User: The target is the ribonuclease P protein component from Candidatus Komeilibacteria.

Target sequence: MLPRDHRLRGDQQFKKLARYGRSFFGSAVHLKMVQSGQQQTRFAFVVSTKISKRAVVRNTIRRRMREIIRKELPQLKSGFDVLLIARPKAATLEYWELQGQIVELLNKARLFSS

Starting nanobody, numbered sequentially along the chain: DVQLVESGGGLVQPGGSLRLSCAASGRSIEYTVMGWFRQAPGKEREFVVAIYAGLPIKDAVSLEGRFTISRDNAKNTVYLQINSLRPEDTAVYYCASGKGYDRLLVGKPSYYDYWGQGTLVTVSS

Predicted structure:
Amino acid sequence: MLPRDHRLRGDQQFKKLARYGRSFFGSAVHLKMVQSGQQQTRFAFVVSTKISKRAVVRNTIRRRMREIIRKELPQLKSGFDVLLIARPKAATLEYWELQGQIVELLNKARLFSS
Amino acid sequence: DVQLVESGGGLVQPGGSLRLSCAASGRSIEYTVMGWFRQAPGKEREFVVAIYAGLPIKDAVSLEGRFTISRDNAKNTVYLQINSLRPEDTAVYYCASGKGYDRLLVGKPSYYDYWGQGTLVTVSS
Repeated sequence: MLPRDHRLRGDQQFKKLARYGRSFFGSAVHLKMVQSGQQQTRFAFVVSTKISKRAVVRNTIRRRMREIIRKELPQLKSGFDVLLIARPKAATLEYWELQGQIVELLNKARLFSS
Repeated sequence: DVQLVESGGGLVQPGGSLRLSCAASGRSIEYTVMGWFRQAPGKEREFVVAIYAGLPIKDAVSLEGRFTISRDNAKNTVYLQINSLRPEDTAVYYCASGKGYDRLLVGKPSYYDYWGQGTLVTVSS
């Protein structure tokens, strides 16, 4: 579970990120980001019914994405709002494949501190 | 079955450079952790650097800035560029492959399930 200070909340922040965020695409995940003016980088995770009509599948994908981000938090830059959007392929990946996609997107977005 | 073949070792003068290669077969390197270790005579195997999903994973040895890891997914190959070589860099260099990624465990040899035969780097004194 992500710490509270790292959870993106609020309709306006979501709308800004969705409309003006920079996009980075992977086969299983789409990452969007914007500089936020907040101290902590905050995350939101979207797994729509287009991915699966089964809530168990969607919740598993969402939980995996949160855990991947939680493990990397100490290595990430501060000051961003980040949205991770699952794509249909995310439902067919093993955890380590999903992890690789997310780490690659974080790297391409230059979100790692070093 | 997974095989890793290192190449590019040899005898070099201090201050020189070498590029080591690790060609993988039987497993795509794209979503695996690929690591370089080295073992000098009489010493334990030492972690040098790893790469995962295009992200270099560095430790004290690689943080000196003399070691650069890279990959070419199309060739299924990982490279280690070693610059400003010193006599203490003399060692057998090993390539290793593991599934997944754990920043705390990536420096441990037991984390990797496949290993190459090694390539010898000798830096003259």

Reply: All structures and outcomes here come from computation, not from experiment.

User: What does L55->F in the binder's CDR2 do?

Reply: It is computed to be unfavorable, so the starting design remains the reference. L55 rests against target V103, N107 and F112, whereas the variant cannot be placed reliably. The ring may be too bulky here.

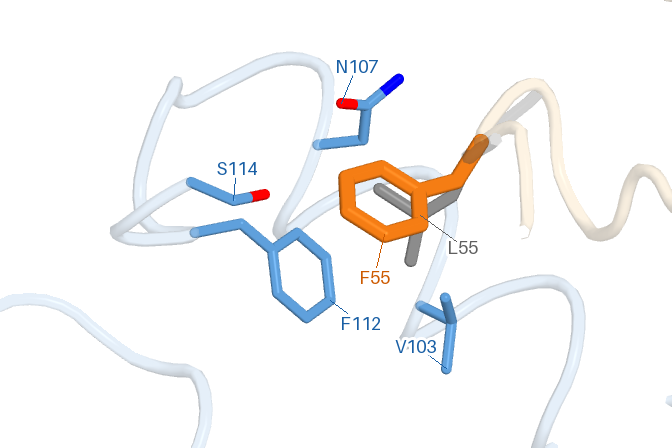
L55->F beside target V103, N107, F112 and S114, with the old side chain gray, the new one orange and target residues blue. Only one of the repeated predictions is pictured each time, with dashes for its possible hydrogen bonds; the text counts only contacts that most of the models share.

User: What about A53->H with G54->Q, in the same loop?

Reply: The pair is predicted to be severely damaging and is dropped. Binder A53 lies against target G100, V103 and E104, and the G54 backbone hydrogen-bonds to target N107. No dependable binding mode emerges with the larger residues. Crowding against the helix is plausible, though this round cannot apportion blame.

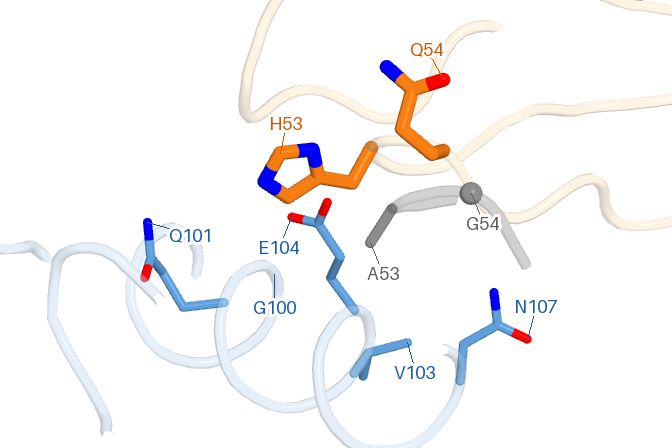
A53->H and G54->Q with target G100, Q101, V103, E104 and N107.

User: And L55->P?

Reply: Proline is predicted to be tolerated, with no real gain, so L55 stays. It keeps the contact with target F112 but gives up V103 and N107, and binder Y52 loses a hydrogen bond to the target's W96 backbone. Those contacts seem dispensable here.

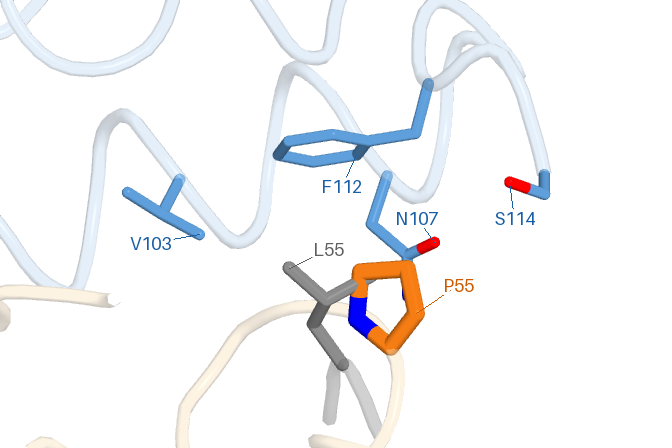
L55->P near target V103, N107 and F112.

User: How does Y101->F in CDR3 fare?

Reply: The modelled interface improves, making this the reference. Both residues hydrogen-bond through their backbone to target Q99. Binder Y31 trades packing on target W96 for E104, Y52 loses its bond to the W96 backbone, and A53 leaves target G100. These shifts do not readily explain the gain.

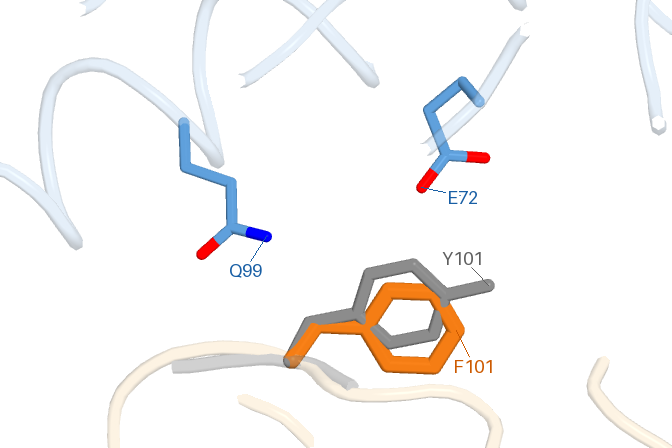
Y101->F with target E72 and Q99.

User: What follows from T32->M in CDR1?

Reply: It is predicted to stabilize the complex and is carried forward. Both side chains touch target W96, but the longer, nonpolar methionine may suit the indole better. Binder R27 also reaches W96, the A53 backbone gains a hydrogen bond to target N107, and Y31 leaves target E104 to bond with Q101.

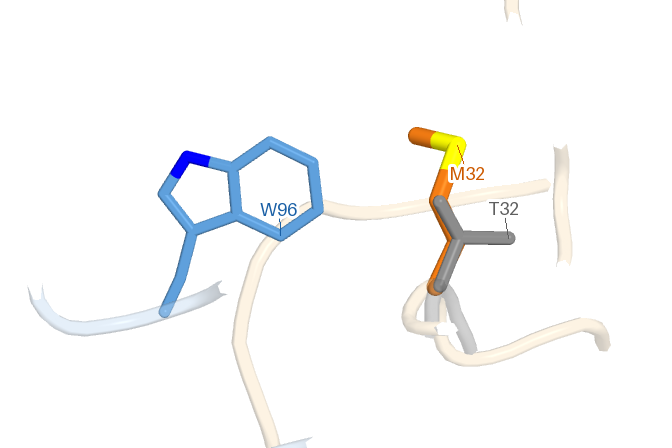
T32->M beside target W96.

User: And G100->D in the binder's CDR3?

Reply: The modelled interface deteriorates, so glycine stays. Either residue only grazes target W96 and Q99, and a new hydrogen bond from the binder's G54 backbone to target N107 does not compensate. An unpartnered charge near an aromatic surface may be costly.

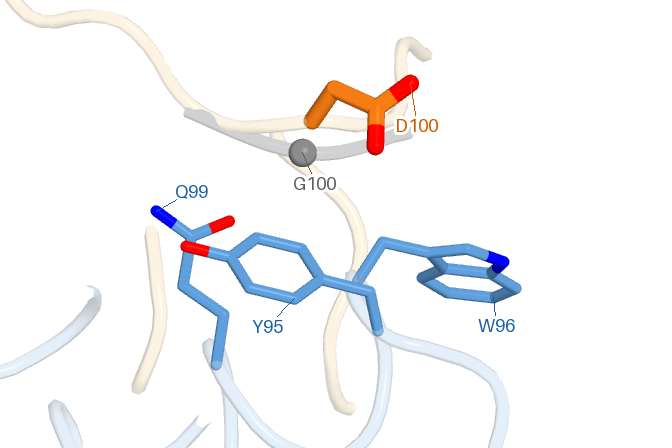
Binder G100->D with target Y95, W96 and Q99.

User: What happens with A53->R?

Reply: It is computed to be highly unfavorable and is discarded. Alanine sits against target V103 and E104 while its backbone bonds to N107; arginine leaves the docking uncertain. Although E104 offers an opposite charge, there is probably too little room.

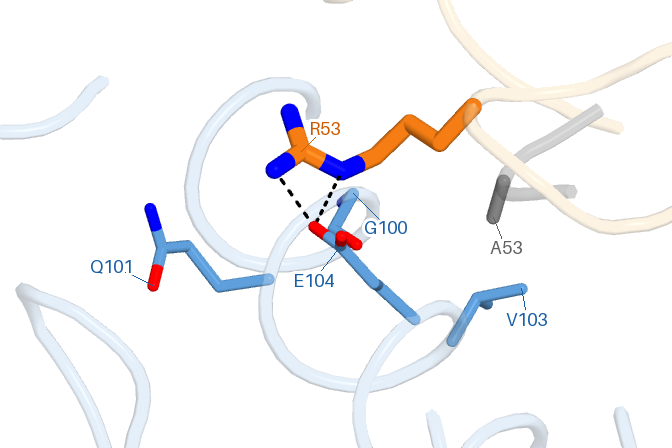
A53->R among target G100, Q101, V103 and E104.

User: How about R103->L in CDR3?

Reply: This is predicted to destabilize the complex greatly, and the reference stands. Binder R103 forms a salt bridge with target E72 and leans on Q75. Leucine yields no trustworthy arrangement, suggesting that the charge pair anchors the loop.

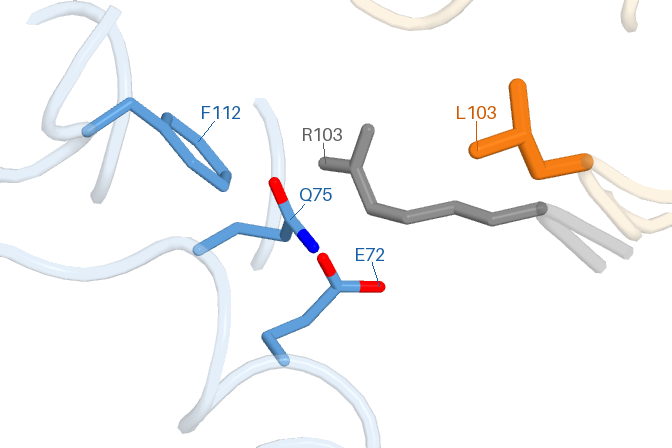
R103->L with target E72, Q75 and F112.

User: What do M32->V and F101->S do together?

Reply: The modelled interface deteriorates sharply, so neither is kept. V32 still contacts target W96, but S101 loses the backbone bond to target Q99 and only brushes it. Binder R27, A53 and R103 also lose their respective links to target W96, N107 and Q75. The two substitutions' effects cannot be separated.

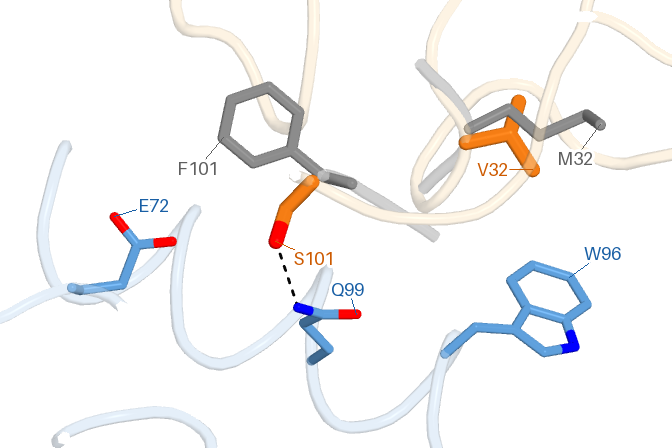
M32->V and F101->S with target E72, W96 and Q99.

User: And Y31->F in CDR1 with L55->V?

Reply: The combination is computed to be unfavorable and is set aside. F31 still packs against target G100 and Q101, but lacks the hydroxyl to bond with Q101. V55 retains target N107 and F112, while binder A53 loses its bond to N107. The missing hydrogen bonds may matter, but either substitution could be responsible.

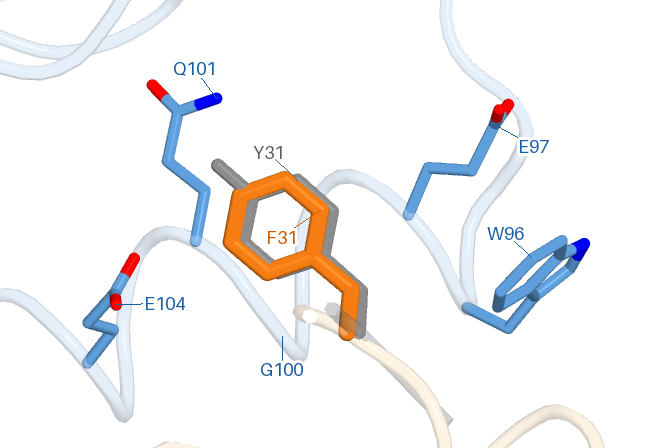
Y31->F with target W96, G100, Q101 and E104.

User: What does E30->R in CDR1 do?

Reply: It is predicted to be advantageous and joins the reference. Glutamate sits near the similarly negative target E104, whereas arginine forms a salt bridge with it. Turning repulsion into attraction apparently outweighs the nearby positive target K108. Binder Y31 also moves its hydrogen bond from Q101 to E104 and packs there.

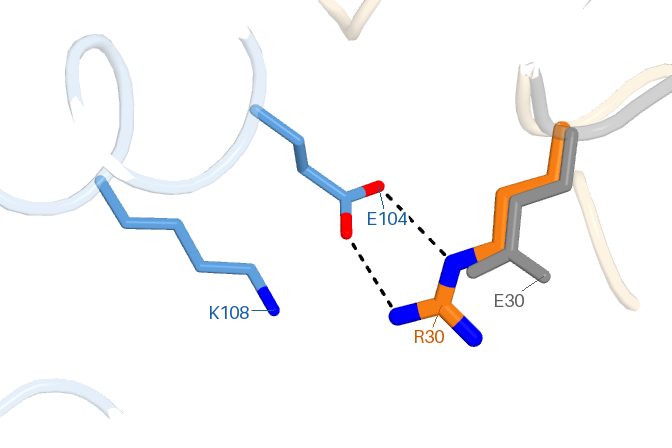
E30->R beside target E104 and K108.

User: How do Y52->F in CDR2 and G100->V in CDR3 fare?

Reply: Together they are computed to be favorable, and both are kept. F52 preserves the packing against target Q99, G100 and V103, giving up a hydrogen bond to the target's G100 backbone. V100 engages target Y95 and W96, where glycine made little contact, and binder Y31 shifts from E104 to W96. Added nonpolar burial is a plausible reason, though neither substitution is tested alone.

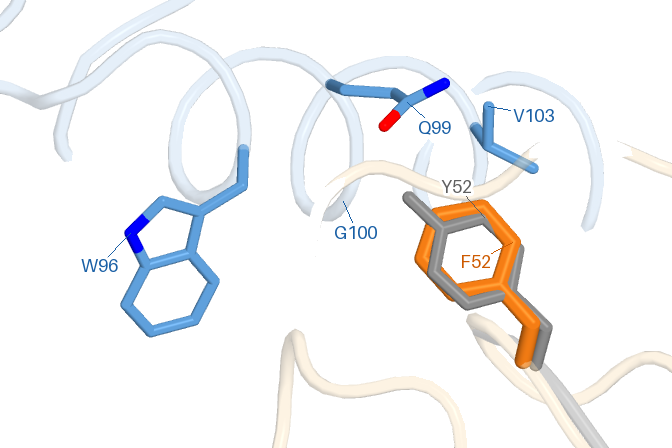
Y52->F with target W96, Q99, G100 and V103.

User: What about R30->Y?

Reply: Tyrosine is predicted to destabilize the complex, so arginine remains. Y30 touches and hydrogen-bonds to target E104 and removes the like charge near K108, but this seems a poor exchange for the salt bridge.

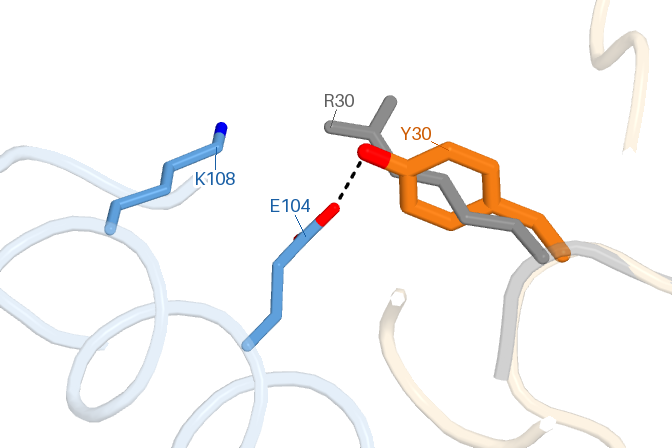
R30->Y near target E104 and K108.

User: And F101->I?

Reply: It is predicted to be very damaging and is not adopted. The backbone hydrogen bond switches from target Q99 to K71. Binder V100 loses target Y95 and W96, and A53 its bond to N107, although Y31 gains contact with E104. The branched side chain may reposition CDR3.

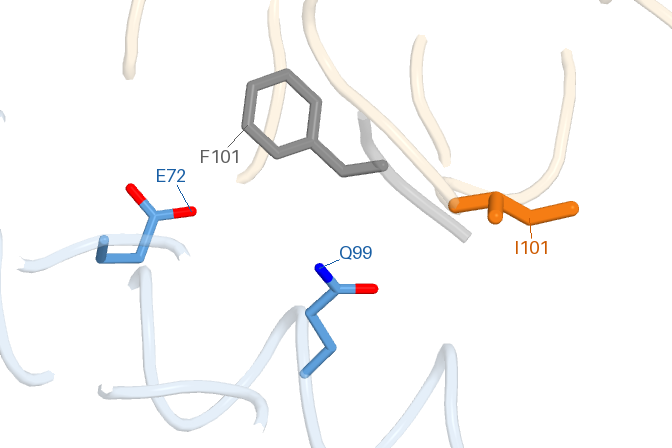
F101->I with target E72 and Q99.

User: What comes of F52->A?

Reply: The modelled interface deteriorates, and F52 is retained. The ring spans target Q99, G100 and V103, while alanine scarcely reaches V103. Binder A53 and L55 shift from target N107 toward G100 and V103, respectively, and binder V100 loses W96. A methyl group probably cannot fill the vacated space.

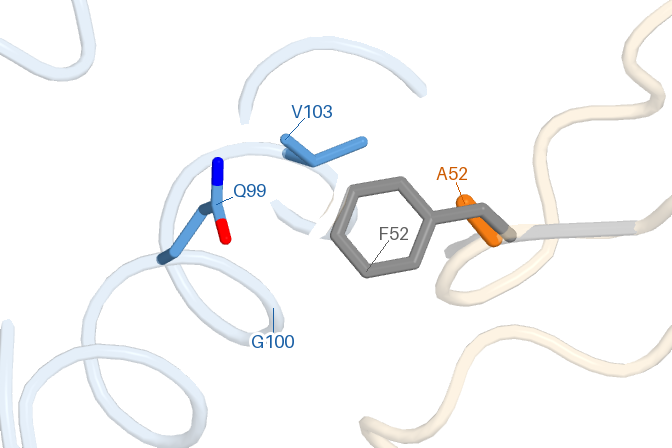
F52->A beside target Q99, G100 and V103.

User: How does Y31->R fare?

Reply: It is computed to be strongly unfavorable, leaving the reference unchanged. Arginine gains a salt bridge to target E104 but forfeits tyrosine's packing on W96, G100 and Q101 and its bond to Q101. Binder M32, F52 and V100 lose target W96, Q99 and Y95, respectively. Another charge pair apparently cannot replace that packing.

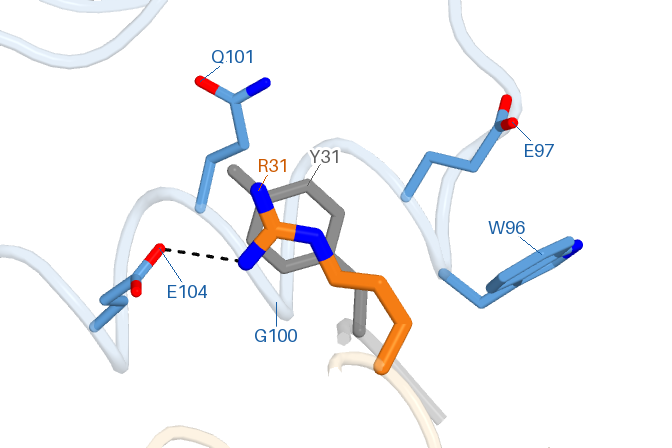
Y31->R with target W96, G100, Q101 and E104.

User: Which design is best overall, and what does this target want?

Reply: The best carries E30->R, T32->M, Y52->F, G100->V and Y101->F. Its interface is modelled with confidence and is computed to be far more favorable than the starting one.

Final sequence: DVQLVESGGGLVQPGGSLRLSCAASGRSIRYMVMGWFRQAPGKEREFVVAIFAGLPIKDAVSLEGRFTISRDNAKNTVYLQINSLRPEDTAVYYCASGKVFDRLLVGKPSYYDYWGQGTLVTVSS

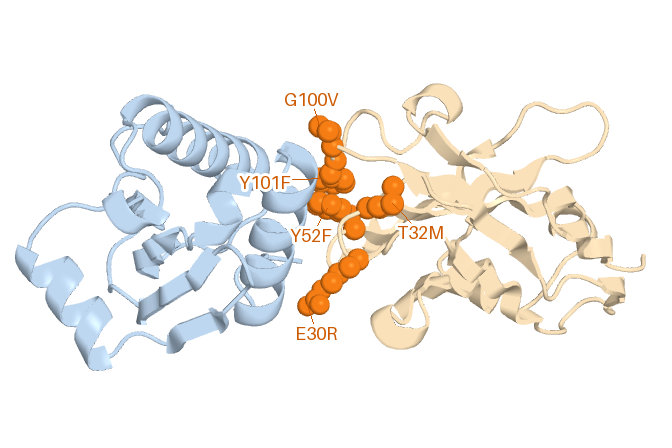
The final complex, with the target pale blue, the binder pale orange and side chains that differ from the start as orange spheres.

The predictions favor nonpolar cover along the target helix from Y95 to N107, flanked by salt bridges. On the binder, that means arginines at 30 and 103 facing target E104 and E72, aromatic rings at 31 and 52 over target G100, and M32 and V100 around target W96, supported by R27 and K99. Phenylalanine does best of the residues tried at 101, although its contact is through the backbone. Position 53 is best kept small, and 55 accepts leucine or proline against target F112.

They disfavor bulky residues at binder position 53, phenylalanine at 55, acidic residues at 30 or 100, isoleucine at 101, and giving up either salt bridge or the rings at 31 and 52.